The target is the cell shape determination protein CcmA from an Acidobacteriota bacterium.

Target sequence: MLRQASDNTVVPAQFAAGVASDTDLPQTENVTSLGQTITIKGDLHAGENVIVNGRIEGTVDLPNHGVAVGANGKVDGGIVAKAVTILGSVTGVVTAEERIELRSTSHVEGRLVSTRVAMHDGAHFRGPIDTSRTDTDSRVGPHPARRNDPNSA

Starting minibinder sequence: SLVEGYPDAEDTPALRKLLGLTPNMEVVAVRLSEEGKYYNFLIREEINGEDWYETRRVPKSEVEALQ

Modelled complex:
């Protein structure tokens, strides 16, 4: 049968795109929004949630926070975050510790690396999906001396 | 299932023919679109020893005609 057992397309957790105040956020979440006219060639590092409505040619690195790529946003390179929500376009490797969510307007080509991957109706995707990694595996990088878990305490 | 929002599914010879699947491809999941006009398939393809996935959309009427 082709009927979906669960049809809850109104998901609870998403970035509150366009939120100008903290009245809609549960607590004190900081969110930086990059507008549609912004183009970044390089890497973005941040310690807060980021909404990308412009273009990034490079890597978005928010290891302890979330990133949302808005419907008009584009990332060409890579994303490393705690959680990733994509409404726009991404080409490259998307790594999220907790979850990758492809919304209905998304177009993604490349590799998805996360313990959880969700795709909404209309999401376009092509590439490998790696859900076999644990949180400790998500920290595999160019420093092999840290394979014994970076936090032994 | 591999992808939340896409229930697991299996192909059939008729469905494989409709989708044009080669021997290294298979349907792994399917959902009906929210408007009810299309089935959205998740297709697995082995490329150089690695599984690749692709979303494909097919009109509901074409899929239902296989029955």
């Amino acid at each position: 049968m082709l009927r979906q057992a669960s049809d809850n397309t109104v998901v609870p957790a998403q970035f509150a795109a366009g939120v100008a105040s903290d009245t809609d956020l549960p607590q004190t979440e900081n969110v930086t929004s990059l507008g549609q006219t912004i183009t970044i060639k390089g890497d973005l590092h941040a310690g807060e949630n980021v909404i990308v409505n412009g273009r990034i040619e490079g890597t978005v690195d928010l290891p302890n926070h979330g990133v949302a790529v808005g419907a008009n946003g584009k990332v060409d390179g890579g994303i490393v975050a705690k959680a990733v929500t994509i409404l726009g376009s991404v080409t490259g490797v998307v790594t999220a510790e907790e979850r990758i969510e492809l919304r209905s307007t998304s177009h993604v080509e490349g590799r998805l690396v996360s313990t959880r991957v969700a795709m909404h109706d209309g999401a376009h995707f092509r590439g490998p999906i790696d859900t076999s990694r644990t949180d400790t595996d998500s920290r595999v990088g160019p420093h092999p001396a840290r394979r014994n878990d970076p936090n032994s305490a | 299932s591999l992808v939340e929002g896409y229930p697991d599914a299996e192909d059939t010879p008729a469905l494989r023919k409709l989708l044009g699947l080669t021997p290294n491809m298979e349907v792994v999941a399917v959902r009906l679109s929210e408007e009810g006009k299309y089935y959205n398939f998740l297709i697995r393809e082995e490329i150089n020893g690695e599984d690749w996935y692709e979303t494909r959309r097919v009109p509901k009427s074409e899929v239902e005609a296989l029955q």

All structures and binding outcomes described here were computed, and none was measured.

## V3A and E34G

In the starting design, the first reference, binder loop residue V3 lay against target V117, A118 and M119, while binder E34 made a backbone hydrogen bond to target D121. With V3A and E34G, predicted affinity was far lower. The mutant could not be placed reliably on the target. Lost hydrophobic contact or a floppier loop could have been responsible.

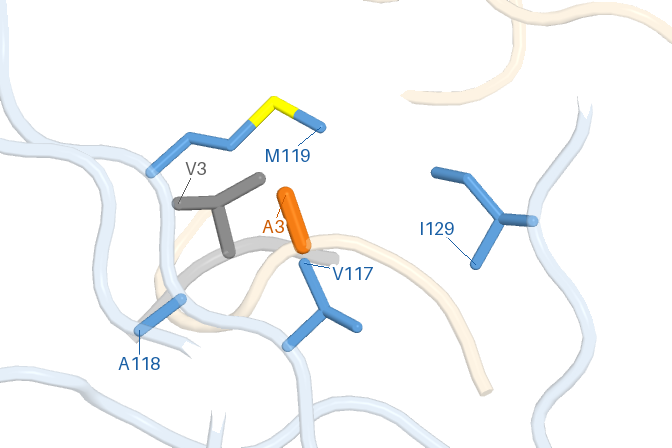
V3A beside target V117, A118, M119 and I129, with the old side chain gray, the new one orange and target residues blue. In every panel, a dashed line is a polar contact in that particular model; only those that persist from model to model count as bonds in the text.

## V3Y and V30L

V3Y enlarged the valine facing target V117 to M119, and V30L changed a first-strand residue with no lasting target contact. Computed binding went down sharply. The binder shifted, its Y3 only grazed V117 and M119, and its E45 lost a salt bridge to target R126. L30 stayed off the interface. The tyrosine may have been too bulky for this spot.

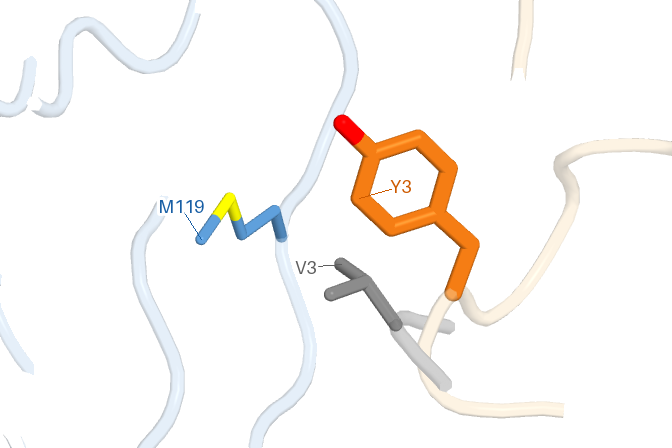
V3Y near target M119, with the old binder overlaid on the new pose.

## E4F and S33D

Binder loop residue E4 formed salt bridges with target R99 and R116 and backbone hydrogen bonds with V117 and M119; binder S33 brushed target D121. Together, E4F and S33D were expected to reduce affinity greatly. In a shifted pose, F4 rested on M119 and D33 on D121. Nonpolar contact apparently could not replace the glutamate's polar bonds, and D33 may have added repulsion.

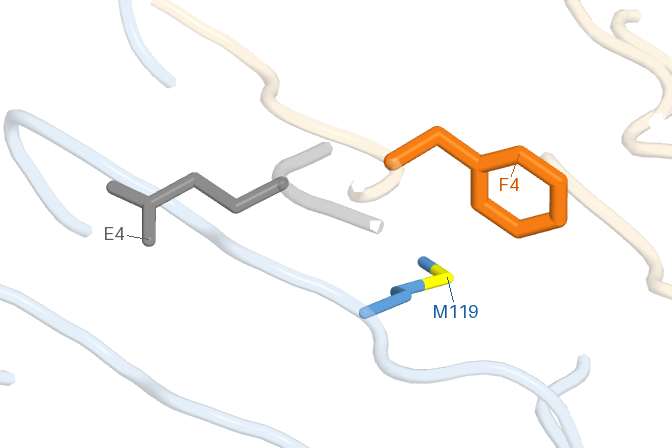
E4F near target M119, with the old binder overlaid on the new pose.

## N40K and T55W

N40, on the binder's second strand, hydrogen-bonded to target D121, and T55, on its third, to the backbone of target A123 and F125. Predicted affinity was much lower after N40K and T55W, and no dependable complex emerged. Although lysine might complement an aspartate, both replacements were perhaps too large for such close polar contacts.

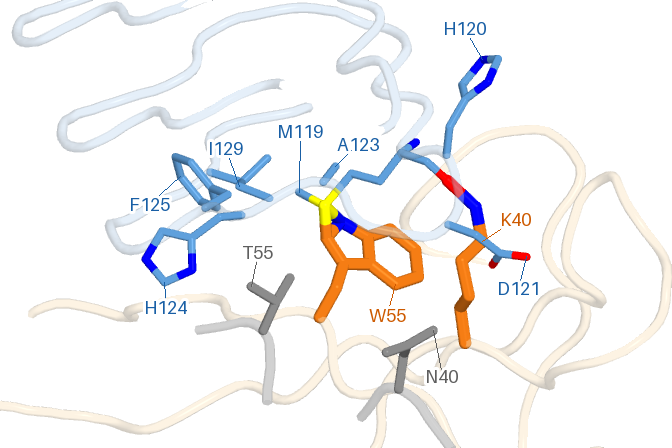
T55W and N40K with target residues including D121, A123 and F125.

## E34D and E50K

E34D shortened the binder acid beside target D121. E50K reversed the charge of a third-strand residue that paired with target R111 and touched P128. Computed binding went down. D34 kept the glutamate's contacts, whereas K50 put a positive charge near R111, making that repulsion the likelier cause.

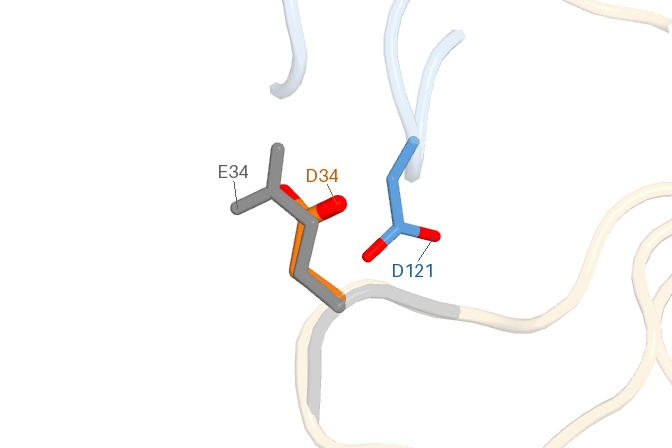
E34D beside target D121, with the old binder overlaid on the new pose.

## S33A and E34D

Both mutations fell in the binder loop at target D121, which S33 touched lightly and E34 held by a backbone hydrogen bond. The pair was expected to reduce affinity severely. Those two contacts survived, but binder N40 lost its hydrogen bond to D121, and binder T55 its bond to target A123. Small changes here may have disturbed the neighboring polar network.

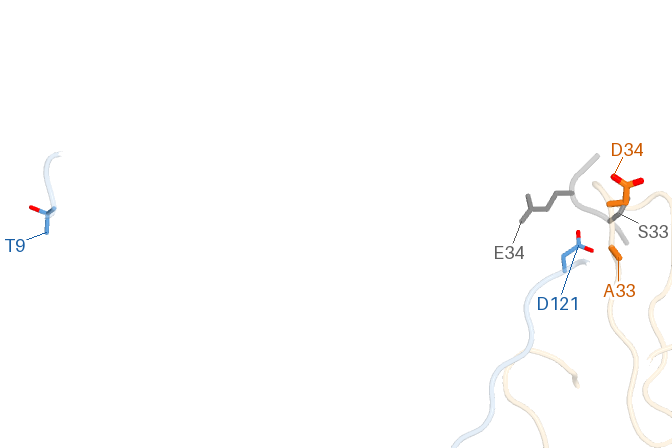
E34D and S33A with target T9 and D121.

## E4W and R31M

E4W replaced the binder glutamate bridging target R99 and R116, and R31M replaced a first-strand arginine lying against target D121. This mutant's predicted affinity was far lower, with no trustworthy pose to inspect. As with E4F, losing the glutamate's salt bridges was a plausible cause, though neither mutation was tested alone.

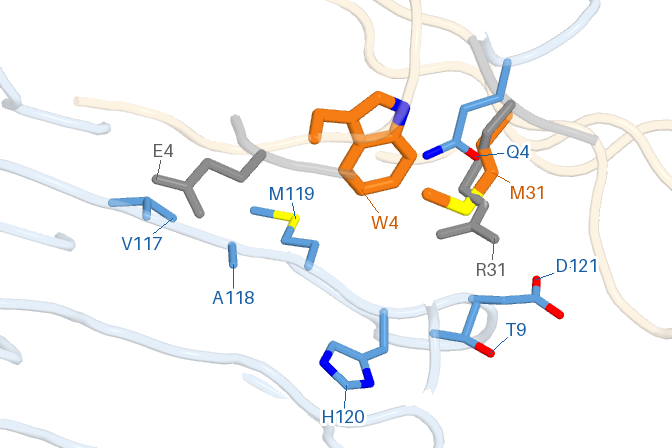
E4W and R31M overlaid on the earlier pose, with target residues including V117 to D121.

## P7E and E35D

Binder loop residues P7 and E35 had no persistent contact with the target. With P7E and E35D, computed binding went up, and this mutant became the reference. Neither new residue engaged the target, while binder Y6 lost contact with target M119, and binder Y53 with target F125. The contacts did not explain the gain.

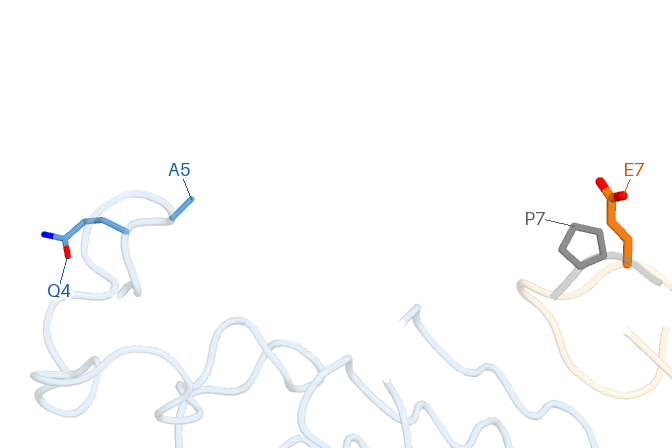
P7E with target Q4 and A5.

## S33G and Y53G

Binder S33 skimmed target D121, and third-strand Y53 leaned on target I129 while pairing its backbone with G127. Changing both to glycine was expected to reduce affinity. G53 retained the backbone bond but lost I129, and binder D35 now sat near the like-charged D121. Reduced packing and greater flexibility could both have contributed.

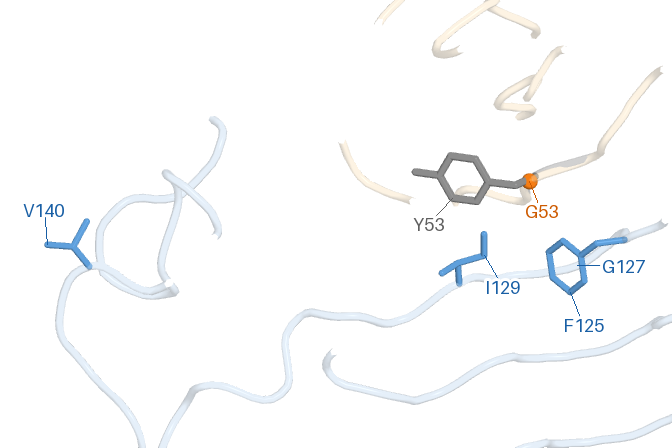
Y53G with target F125, G127, I129 and V140.

## L2D and E34D

L2D put a charge on the binder loop residue touching target I129, and E34D again shortened the acid beside target D121. Predicted affinity was essentially unchanged, so the reference stayed. D2 formed a salt bridge with target R133, perhaps offsetting the loss of the leucine's contact and of binder V3's contacts with target V117 and A118. D34 behaved like E34.

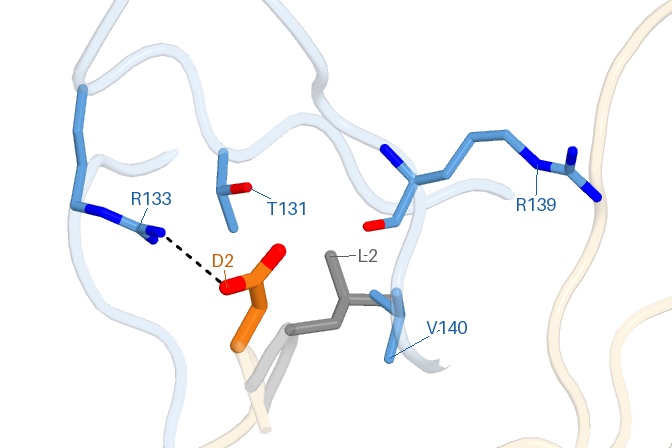
L2D with target T131, R133, R139 and V140, the old binder overlaid on the new pose.

## E50A and T55I

On the binder's third strand, E50 paired with target R111, and T55 bonded to the backbone of target A123 and F125. Computed binding went down steeply with E50A and T55I, leaving the pose uncertain. Alanine has no charge and isoleucine lacks threonine's hydroxyl, so the strand may have lost two polar anchors at once.

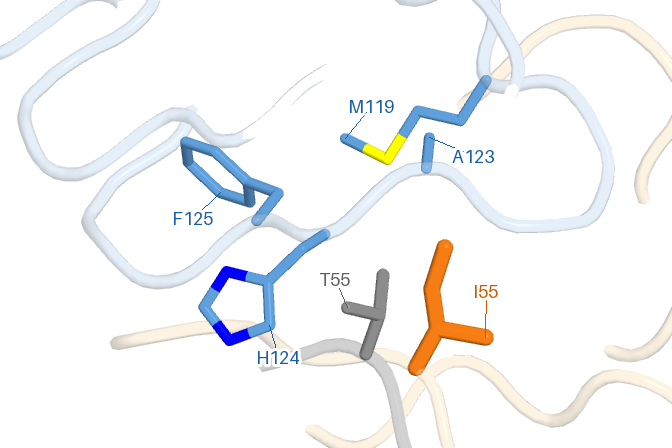
T55I with target M119, A123, H124 and F125.

## E4F and E50R

In the reference, binder E4 formed a salt bridge with target R116, and binder E50 with target R111. E4F and E50R left predicted affinity far lower. No reliable binding mode was found. Removing both acids, and introducing a positive charge where R111 had been met, probably spoiled the charge match.

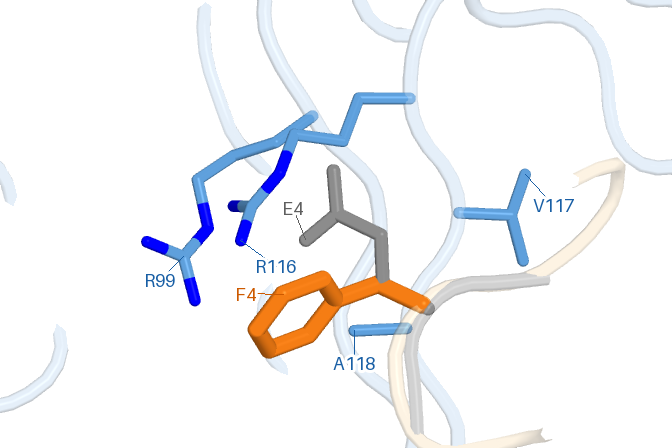
E4F with target R99, R116, V117 and A118.

## E50S and Y53N

E50S removed the binder's partner for target R111, and Y53N removed the ring beside target I129. These mutations were expected to reduce affinity substantially. N53 contacted target F125, G127 and I129, but S50 disengaged, and binder E45 and E54 both lost their salt bridges to target R126. Weaker charge pairing seemed to outweigh anything the asparagine offered.

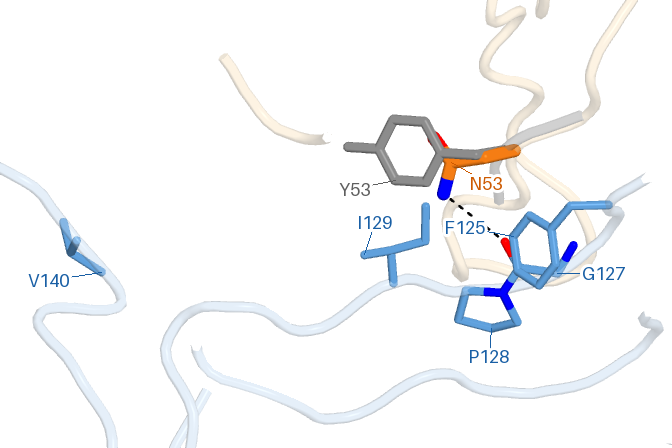
Y53N with target residues including F125, G127 and I129.

## R31M and E64D

Binder R31 lay against target D121 and, in this reference, hydrogen-bonded to the backbone of M119; E64, in the binder's second helix, had no regular target contact. Predicted affinity was higher with R31M and E64D, and both were carried into a new reference. M31 nestled against target H120 and D121, while binder Y6 regained target M119 and binder T55 gained packing with target F125. Since D64 remained off the interface, methionine's flexible, nonpolar fit was the likelier explanation, although it was not isolated.

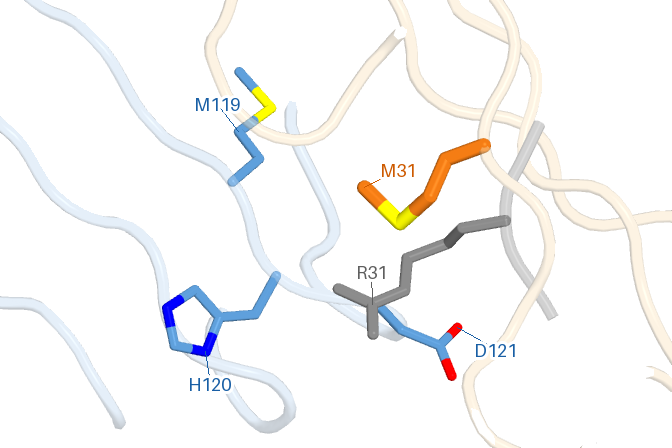
R31M with target M119, H120 and D121.

## E34G and D51F

Binder E34 rested against target D121 and made a backbone hydrogen bond to it, while third-strand D51 just reached target P128. Computed binding held about level with E34G and D51F, and the reference was kept. G34 preserved the hydrogen bond, and F51 remained peripheral. The E34 side chain thus looked dispensable, which pointed to V3A as the main problem in the first mutant.

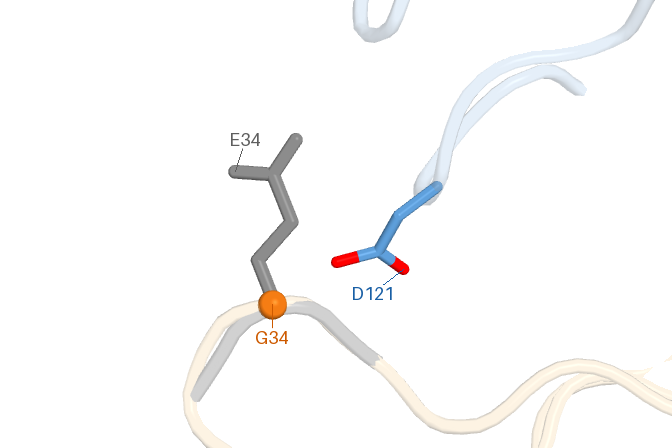
E34G beside target D121.

## L2F and T55W

Binder L2 touched target I129 and T131, and binder T55 sat close against target A123 and F125. Enlarging them through L2F and T55W was expected to reduce affinity drastically. As with the earlier T55W mutant, the complex could not be modelled with confidence, suggesting that tryptophan crowded the pairing between binder and target strands.

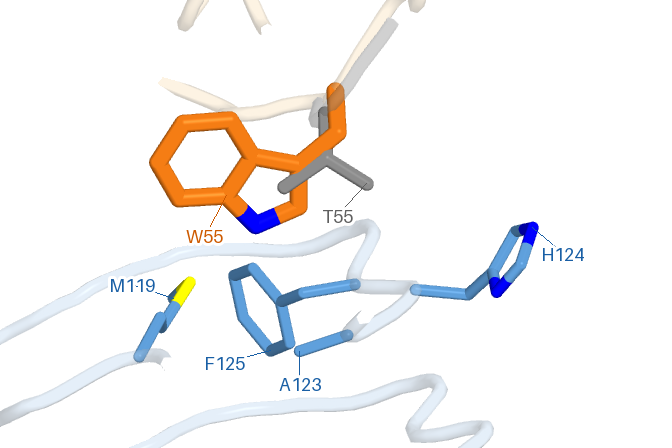
T55W overlaid on the earlier pose, with target M119, A123, H124 and F125.

## M31K and E50M

M31K restored a positive charge to the binder position facing target H120 and D121, while E50M neutralized the partner of target R111. Predicted affinity came out much lower. K31 kept the methionine's contacts, but M50 only brushed R111, and binder T55 lost its packing with target F125. The missing salt bridge was a likely cause, though K31 may have shared the blame.

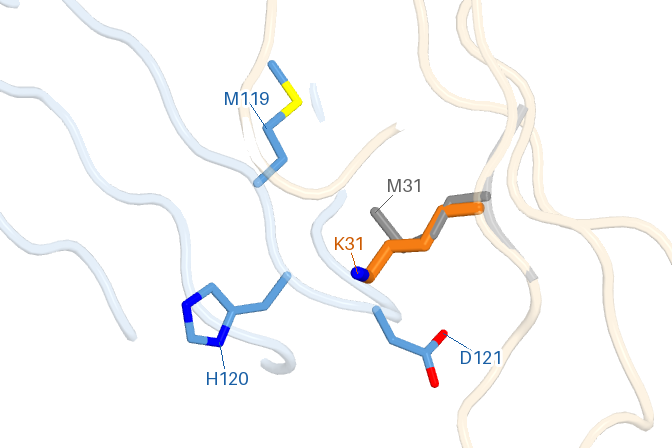
M31K with target M119, H120 and D121.

## M31N and Y53M

Binder M31 covered target H120 and D121, and binder Y53 met target G127 and I129. With M31N and Y53M, computed binding went down. M53 kept both contacts and added target F125, but N31 only grazed target M119, and binder L2 lost I129. The short, polar asparagine probably filled the methionine's space poorly.

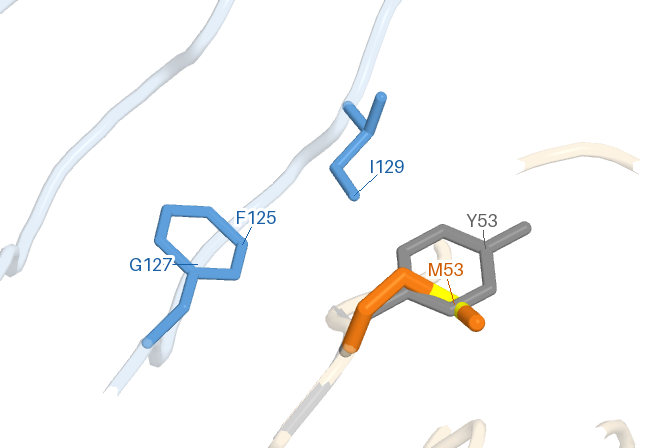
Y53M with target F125, G127 and I129.

## E54L and T55Q

On the binder's third strand, E54 formed a salt bridge with target R126, and T55 paired backbone to backbone with target F125. Predicted affinity was lower for E54L with T55Q. L54 made only glancing contacts, and Q55 still hydrogen-bonded to target A123 and F125 but lost the backbone pairing. Retaining a polar group may explain why this loss was milder than in the T55I and T55W mutants, although the accompanying mutations differed.

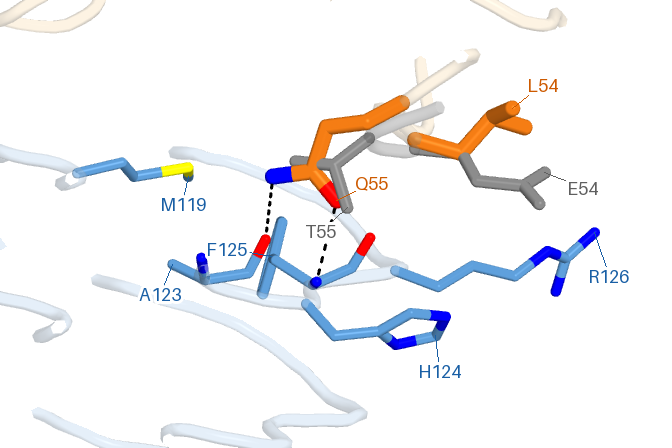
T55Q and E54L with target residues including A123, F125 and R126.

## The final design

The best design was the mutant that added R31M and E64D to P7E and E35D. Its predicted affinity was far higher than that of the starting design, and its interface was modelled with confidence.

Final sequence: SLVEGYEDAEDTPALRKLLGLTPNMEVVAVMLSEDGKYYNFLIREEINGEDWYETRRVPKSEVDALQ

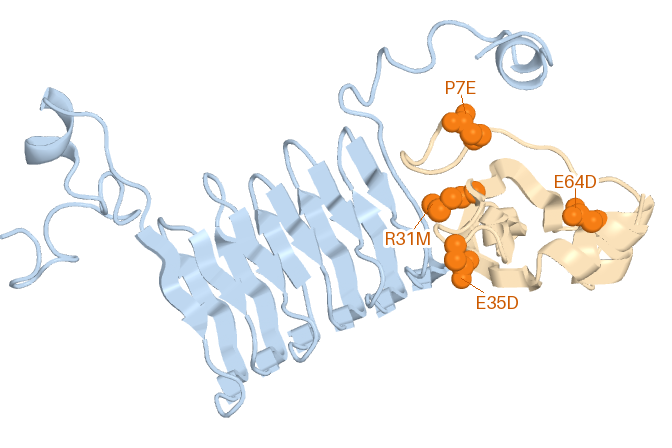
The final complex, with the target pale blue, the binder pale orange and side chains that differ from the start as orange spheres.

## What CcmA wants from a binder

The predictions favored a binder strand paired with the target's, through backbone bonds from binder Y53 and T55 to target G127 and F125, with binder W52 lying across target R126 to P128. Small, polar threonine suited position 55, and every mutant with a larger residue there fared worse. Mutants replacing Y53 also lost ground. Because mutations came in pairs, these preferences remain inferences.

The models also favored acids opposite the target's arginines: binder E4 at R99 and R116, E50 at R111, and E45 and E54 at R126. Next to E4, a medium-sized hydrophobic residue, V3, fitted target V117 to M119, while binder position 2 accepted leucine or aspartate. Around target D121, the best arrangement combined a nonpolar binder M31, a hydrogen bond from N40, a salt bridge from R57 and a backbone bond from position 34, whose side chain seemed to matter little.

By these predictions, the changes to avoid in the binder were aromatic residues at position 4, neutral or positive residues at 50, bulk at 55, and much smaller or larger side chains at 3.